# Reshaping a minibinder for a Clostridium acyl carrier-related protein

The target was an acyl carrier-related protein from a Clostridium peptide maturation system. Its binding site combined largely hydrophobic helical surfaces with neighboring loops and several charged side chains.

Target sequence, possibly one domain of the protein: MKDKKIIREKLLDILSNKYKRNIDKKENIWDLNLLGKAIRMEPSDLLCFFFDIEKQFNITISEEDIVKGKIKTVNTITEVIYKQCI

Starting minibinder, 71 residues long: SRFSPEDQKRISEKLLKLALNPNASIEEWMELTYEMLLALLKVKLSIEEKRDAALEFIREVKAEAKAAAEQ

All structures and outcomes here were computed, and none was tested experimentally.

The binder met the target with its second and third helices. Each variant replaced binder residues in the baseline, the best design up to that point, and was compared with it.

## 1. I26->V and L41->Q

On binder helix 2, I26 grazed the target's N33, L35 and G36, while L41 rested against its E63. The variant came out ahead in the prediction and became the baseline. V26 settled against target N33 and L35, and Q41 hydrogen-bonded to the backbone of target I61. Either could have helped.

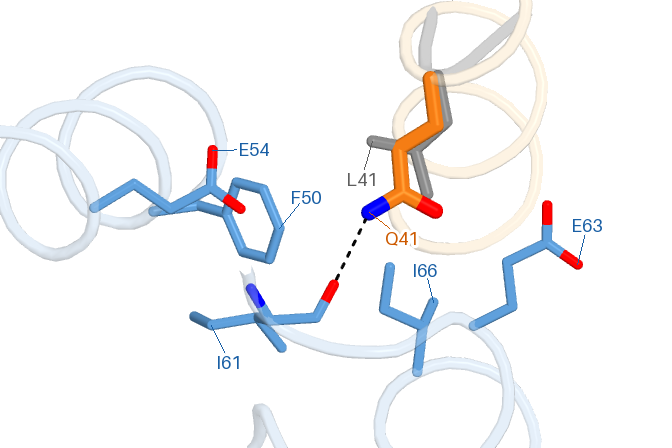
L41->Q near target I61 and E63, with the old side chain gray, the new one orange and target residues blue. Each close-up shows one of several predicted models, with close polar atoms joined by dashes; the discussion ignores those that don't recur across predictions.

## 2. M30->D and I47->R

M30, on helix 2, lay against target N33, L35, L46 and K72. I47, on helix 3, met target F51, E54 and K55. Computed binding fell sharply. The binder could no longer be placed reliably, perhaps because two hydrophobic contact residues had become charged.

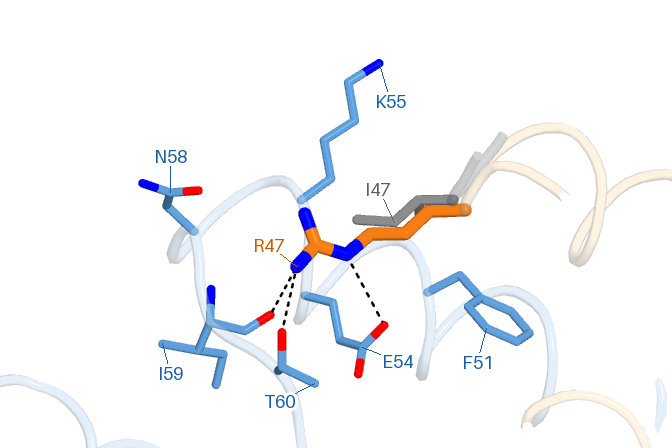
I47->R beside target F51, E54 and K55.

## 3. Y34->F and L55->N

Y34 touched target I66, G69 and I71, hydrogen-bonding to the backbone of the latter two, while L55 touched target C48. The modelled interface deteriorated. F34 kept the packing but had no hydroxyl for those bonds, and N55 only brushed target S44. Either loss could explain the result.

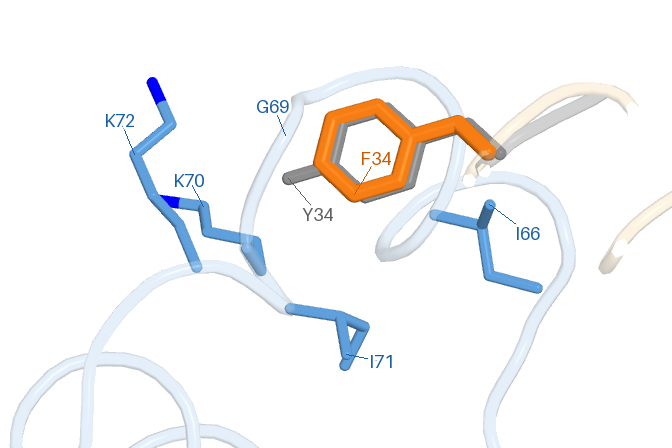
Y34->F beside target I66, G69 and I71.

## 4. I47->K and R51->N

I47 contacted target F51, E54 and K55. R51 lay along target C48 and F51 and formed a salt bridge with D52, close to the like-charged K18. The predicted loss was large. K47 reached the backbone of target E54 and I59 but left F51, while N51 traded the salt bridge for a hydrogen bond. The new polar contacts apparently could not compensate.

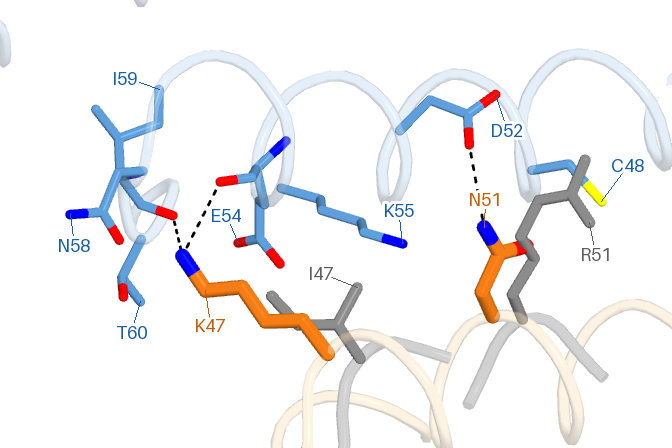
R51->N and I47->K near target C48, D52, E54 and I59.

## 5. A19->F

A19 sat on helix 1, without lasting contact with the target. The replacement was predicted to stabilize the complex and joined the baseline. F19 made no consistent contact either, so the interface does not explain the gain.

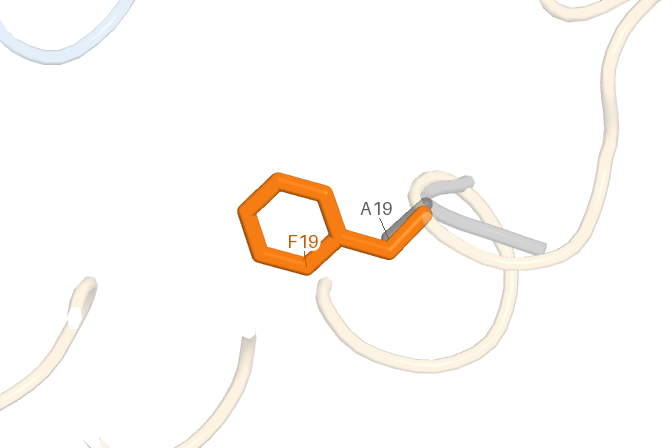
A19->F, with no target residue close enough to draw.

## 6. W29->R, T33->L and E48->Q

W29 leaned on target P43, T33 met target L46 and L47, and E48 skimmed target K55. This variant came out far behind in the prediction. R29 and L33 kept their partners and Q48 had none, but binder M30 lost target N33 and binder L37 lost target L47. A bulkier residue at 33, or the missing tryptophan ring, may have disturbed the fit of helix 2.

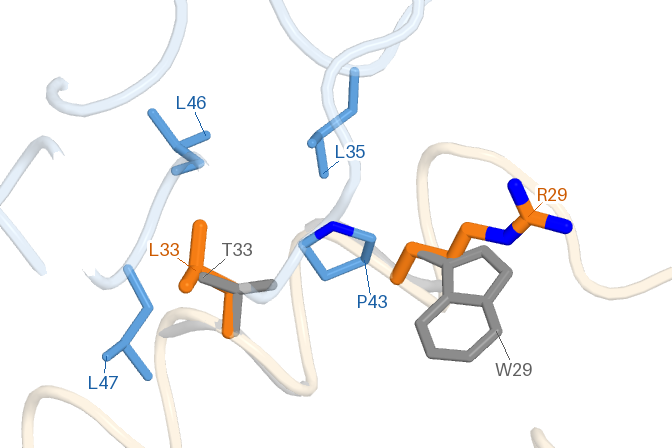
T33->L and W29->R facing target P43, L46 and L47.

## 7. K50->Y

K50, on helix 3, rested against target F51. Computed binding dropped steeply with this single replacement. Y50 found no stable partner on the target, suggesting that lysine's flexible carbon chain fitted against the phenylalanine where a rigid ring could not.

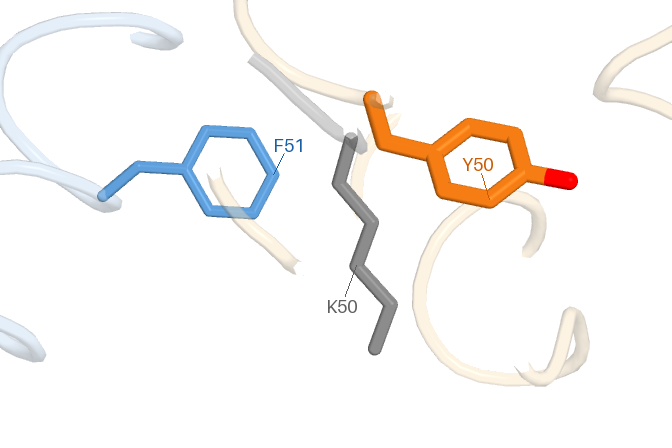
K50->Y next to target F51.

## 8. Y34->L, L37->Q and R51->E

Y34 bonded to the target's loop at G69 and I71, L37 sat among target L47, F50, F51 and I66, and R51 paired with target D52. The modelled interface deteriorated badly. L34 lost the backbone bonds, and Q37 retained only target L47 and F50. E51 gained a salt bridge to target K18 but faced the like-charged D52. Lost bonds, thinner packing and repulsion may all have contributed.

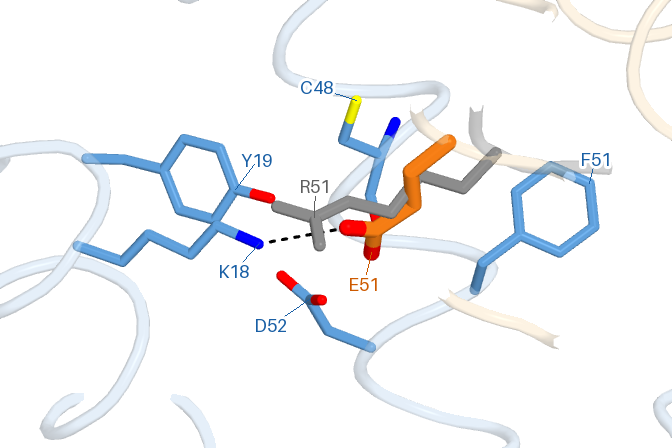
R51->E near target K18, F51 and D52.

## 9. M30->D, Y34->K and L37->F

These helix 2 residues spanned the target from L35 and L46, past the G69 loop, to F50 and F51. Replacing them brought a large predicted loss. D30 kept just a hydrogen bond to target N33, and K34 touched only target I66. F37 packed broadly, though no longer against target F51. Putting charges on a mostly nonpolar surface probably carried a cost.

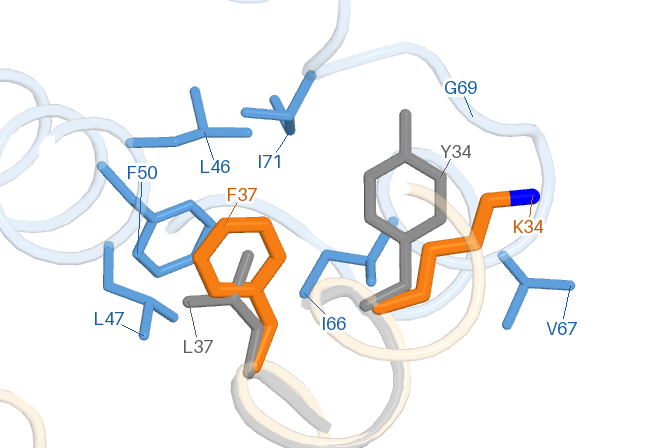
L37->F and Y34->K among target L46, F50, I66 and I71.

## 10. M30->F

M30 nestled among target N33, L35, L46 and K72. The variant came out behind in the prediction. F30 touched the same residues, so the contacts give no clear reason, though a flexible chain may fit better than a ring.

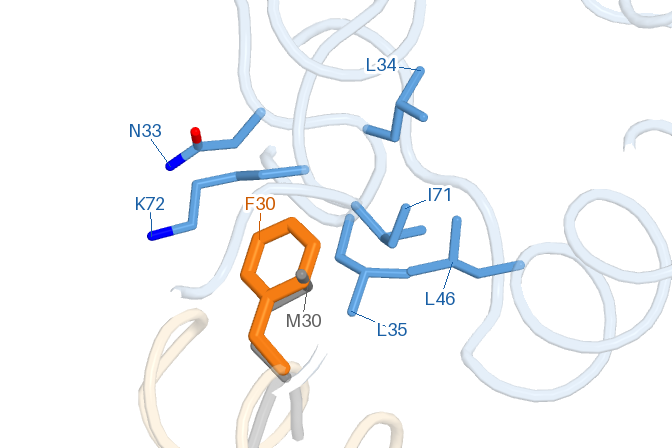
M30->F among target N33, L35, L46 and K72.

## 11. I11->L

I11, on helix 1, had no regular partner on the target. Computed binding went up, and L11 entered the baseline. It also stayed off the interface, but binder R51 gained a hydrogen bond to target Y19 and binder A54 met target L47. A shift in the binder's internal packing is one possible cause.

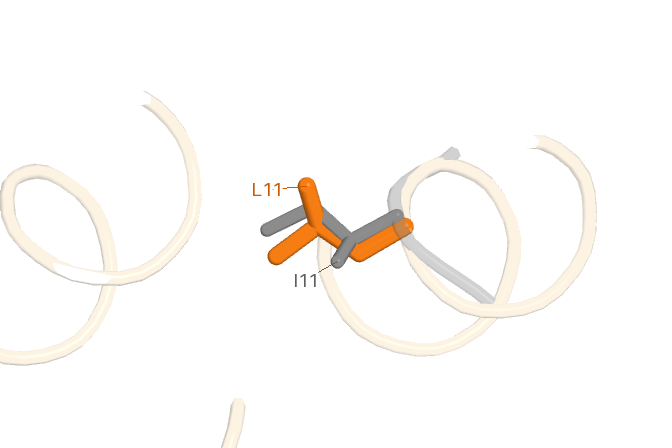
I11->L, with no target residue within drawing range.

## 12. M30->Q, Y34->S and L38->V

M30 touched the patch around target L35, Y34 bonded to target G69 and I71, and L38 met target E63, I66 and V67. Computed binding was about level, and the baseline stayed. Q30 hydrogen-bonded to target N33 and the I71 backbone, S34 bonded to the target's I66 backbone, and V38 lost target V67. New hydrogen bonds plausibly offset the reduced packing.

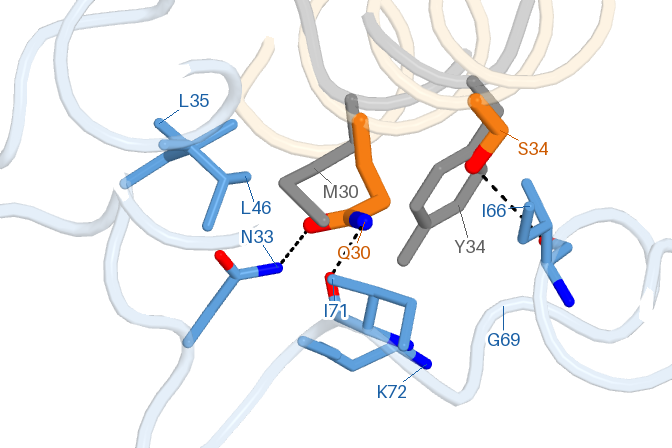
M30->Q and Y34->S near target N33, I66 and I71.

## 13. Y34->M, M36->F and L40->E

Y34 held the target's G69 loop, M36 touched target L47, and L40 touched target F51. Together, the replacements were predicted to destabilize the complex greatly. M34 made only glancing contact, without backbone bonds, while F36 and E40 kept their partners. Binder L37 lost target F51, and binder E48 lost a salt bridge to target K55. Both the loosened loop contact and a charge against the target's ring may have hurt.

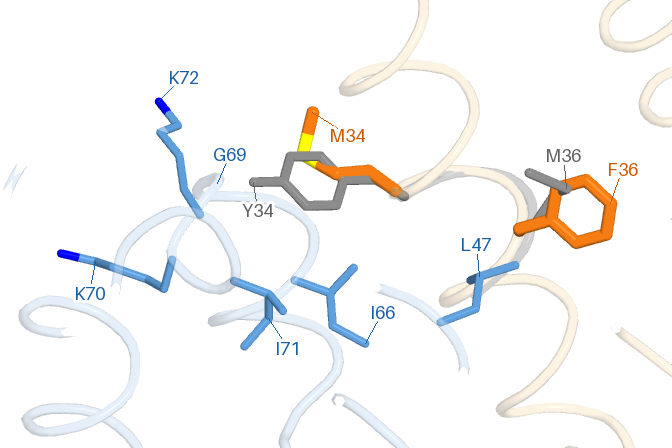
Y34->M and M36->F near target L47, I66 and G69.

## 14. E13->K and T33->V

E13 lay off the interface on helix 1, while T33 touched target L46 and L47. The prediction was essentially unchanged, so neither replacement was kept. K13 remained unengaged and V33 added target P43. That may have been offset as binder R51 lost its bonds to target Y19 and D52, and binder A54 left target L47.

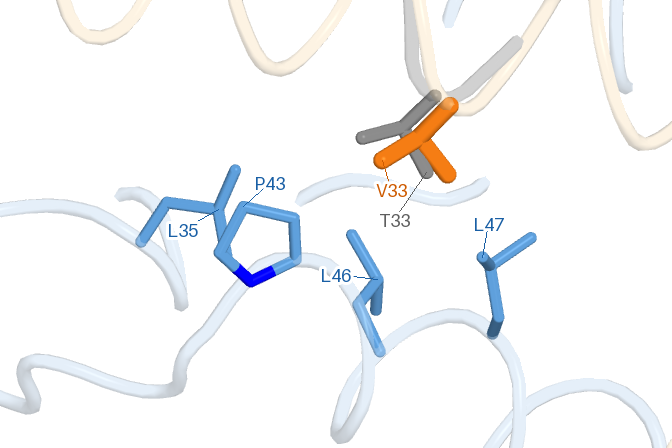
T33->V beside target P43, L46 and L47.

## 15. T33->V and Q41->I

T33 sat against target L46 and L47, and Q41 bonded to the backbone of target I61. Computed binding held steady, leaving the baseline in place. V33 again reached target P43, while I41 exchanged the hydrogen bond for packing against target F50, E63 and I66, seemingly an even trade.

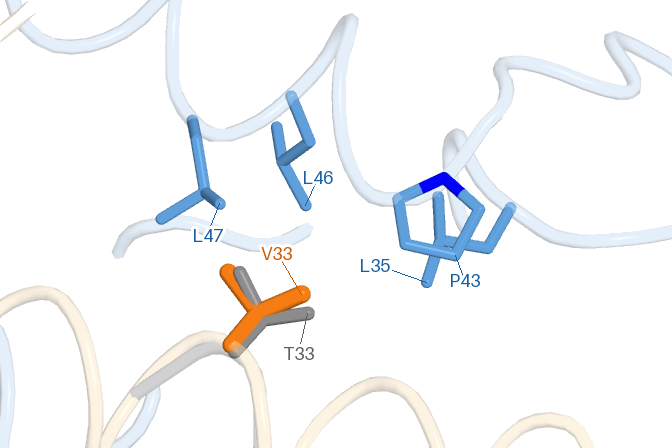
T33->V with target L35, P43, L46 and L47.

## 16. M36->F

M36, on helix 2, rested on target L47. Replacing it alone gave a predicted loss. F36 kept that contact, but binder R51 parted from target Y19 and F51, and binder A54 from target L47. The ring may have nudged helix 3 out of position.

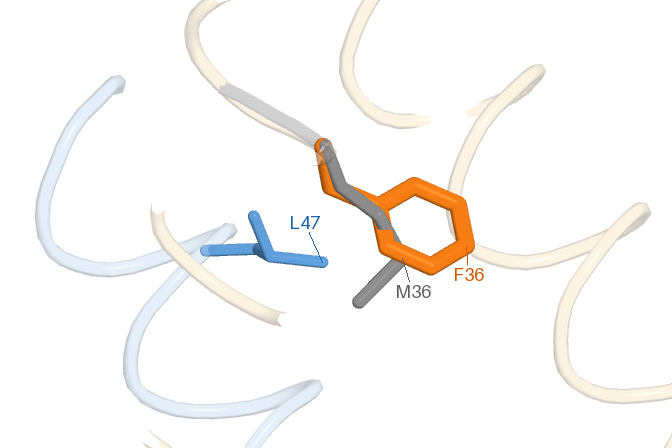
M36->F next to target L47.

## 17. Q8->D, T33->V and F57->M

Q8 on helix 1 and F57 on helix 3 had no persistent target contacts, while T33 met target L46 and L47. The modelled interface improved, and all three replacements were carried forward. D8 and M57 stayed off the target. V33 added target P43, although binder R51 lost target Y19 and binder A54 and I58 left target L47. Since earlier V33 variants had only tied, the other replacements may have contributed, but the contacts do not show how.

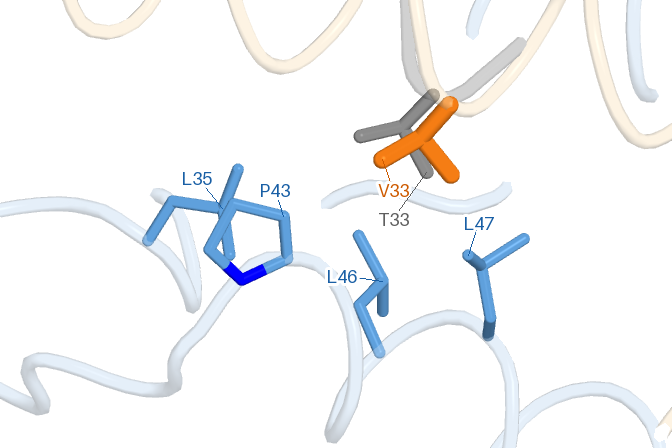
T33->V facing target P43, L46 and L47.

## 18. L38->I

L38, on helix 2, contacted target E63, I66 and V67. The variant roughly tied in the prediction and was not kept. I38 lost only target V67, suggesting that this contact mattered little.

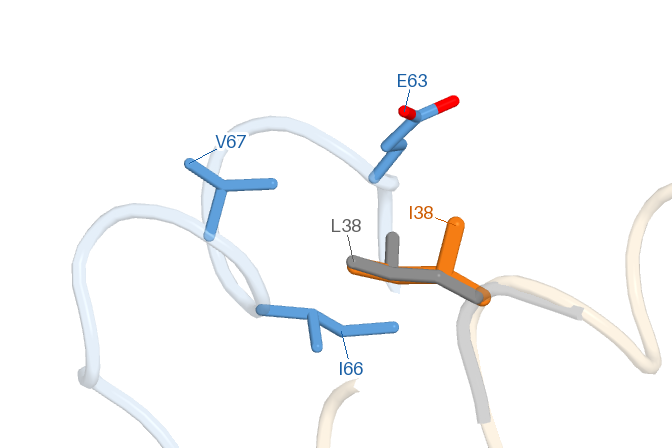
L38->I beside target E63, I66 and V67.

## The final design

Variant 17 was the best overall, far ahead of the start in predicted binding. It carried Q8->D, I11->L, A19->F, I26->V, T33->V, L41->Q and F57->M.

Final sequence: SRFSPEDDKRLSEKLLKLFLNPNASVEEWMELVYEMLLALQKVKLSIEEKRDAALEMIREVKAEAKAAAEQ

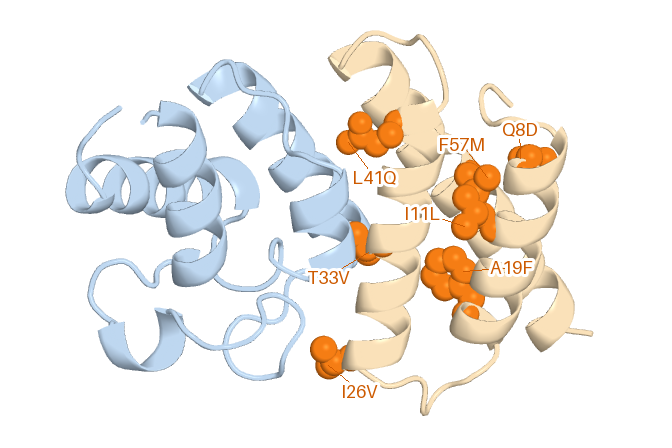
The final complex, with the target pale blue, the binder pale orange and side chains that differ from the start as orange spheres.

## What this target wants from a binder

The predictions favored a mostly hydrophobic face on helix 2. Binder V26 and a flexible M30 covered target L35, W29 and a compact V33 met target P43, and M36, L37 and L40 spread over target L47 and F51. Position 34 appeared to need a hydrogen bond to the target backbone: tyrosine supplied this, and the serine variant, the only one to replace it without a predicted loss, did too. Position 38 tolerated isoleucine, and 41 accommodated glutamine or, alongside V33, isoleucine.

On helix 3, the predictions favored hydrophobic I47 and the long, positively charged K50 and R51, all gathered around target F51. Away from the interface, L11 and F19 each brought a predicted gain, so positions without target contacts are worth exploring.

The clearest things to avoid were the aromatic replacements at binder positions 30, 36 and especially 50, each of which lowered computed binding by itself. The predictions also disfavored aspartate at 30, positive charge at 47, and giving up W29, L37, L40 or R51, though those replacements were seen only in combination with others.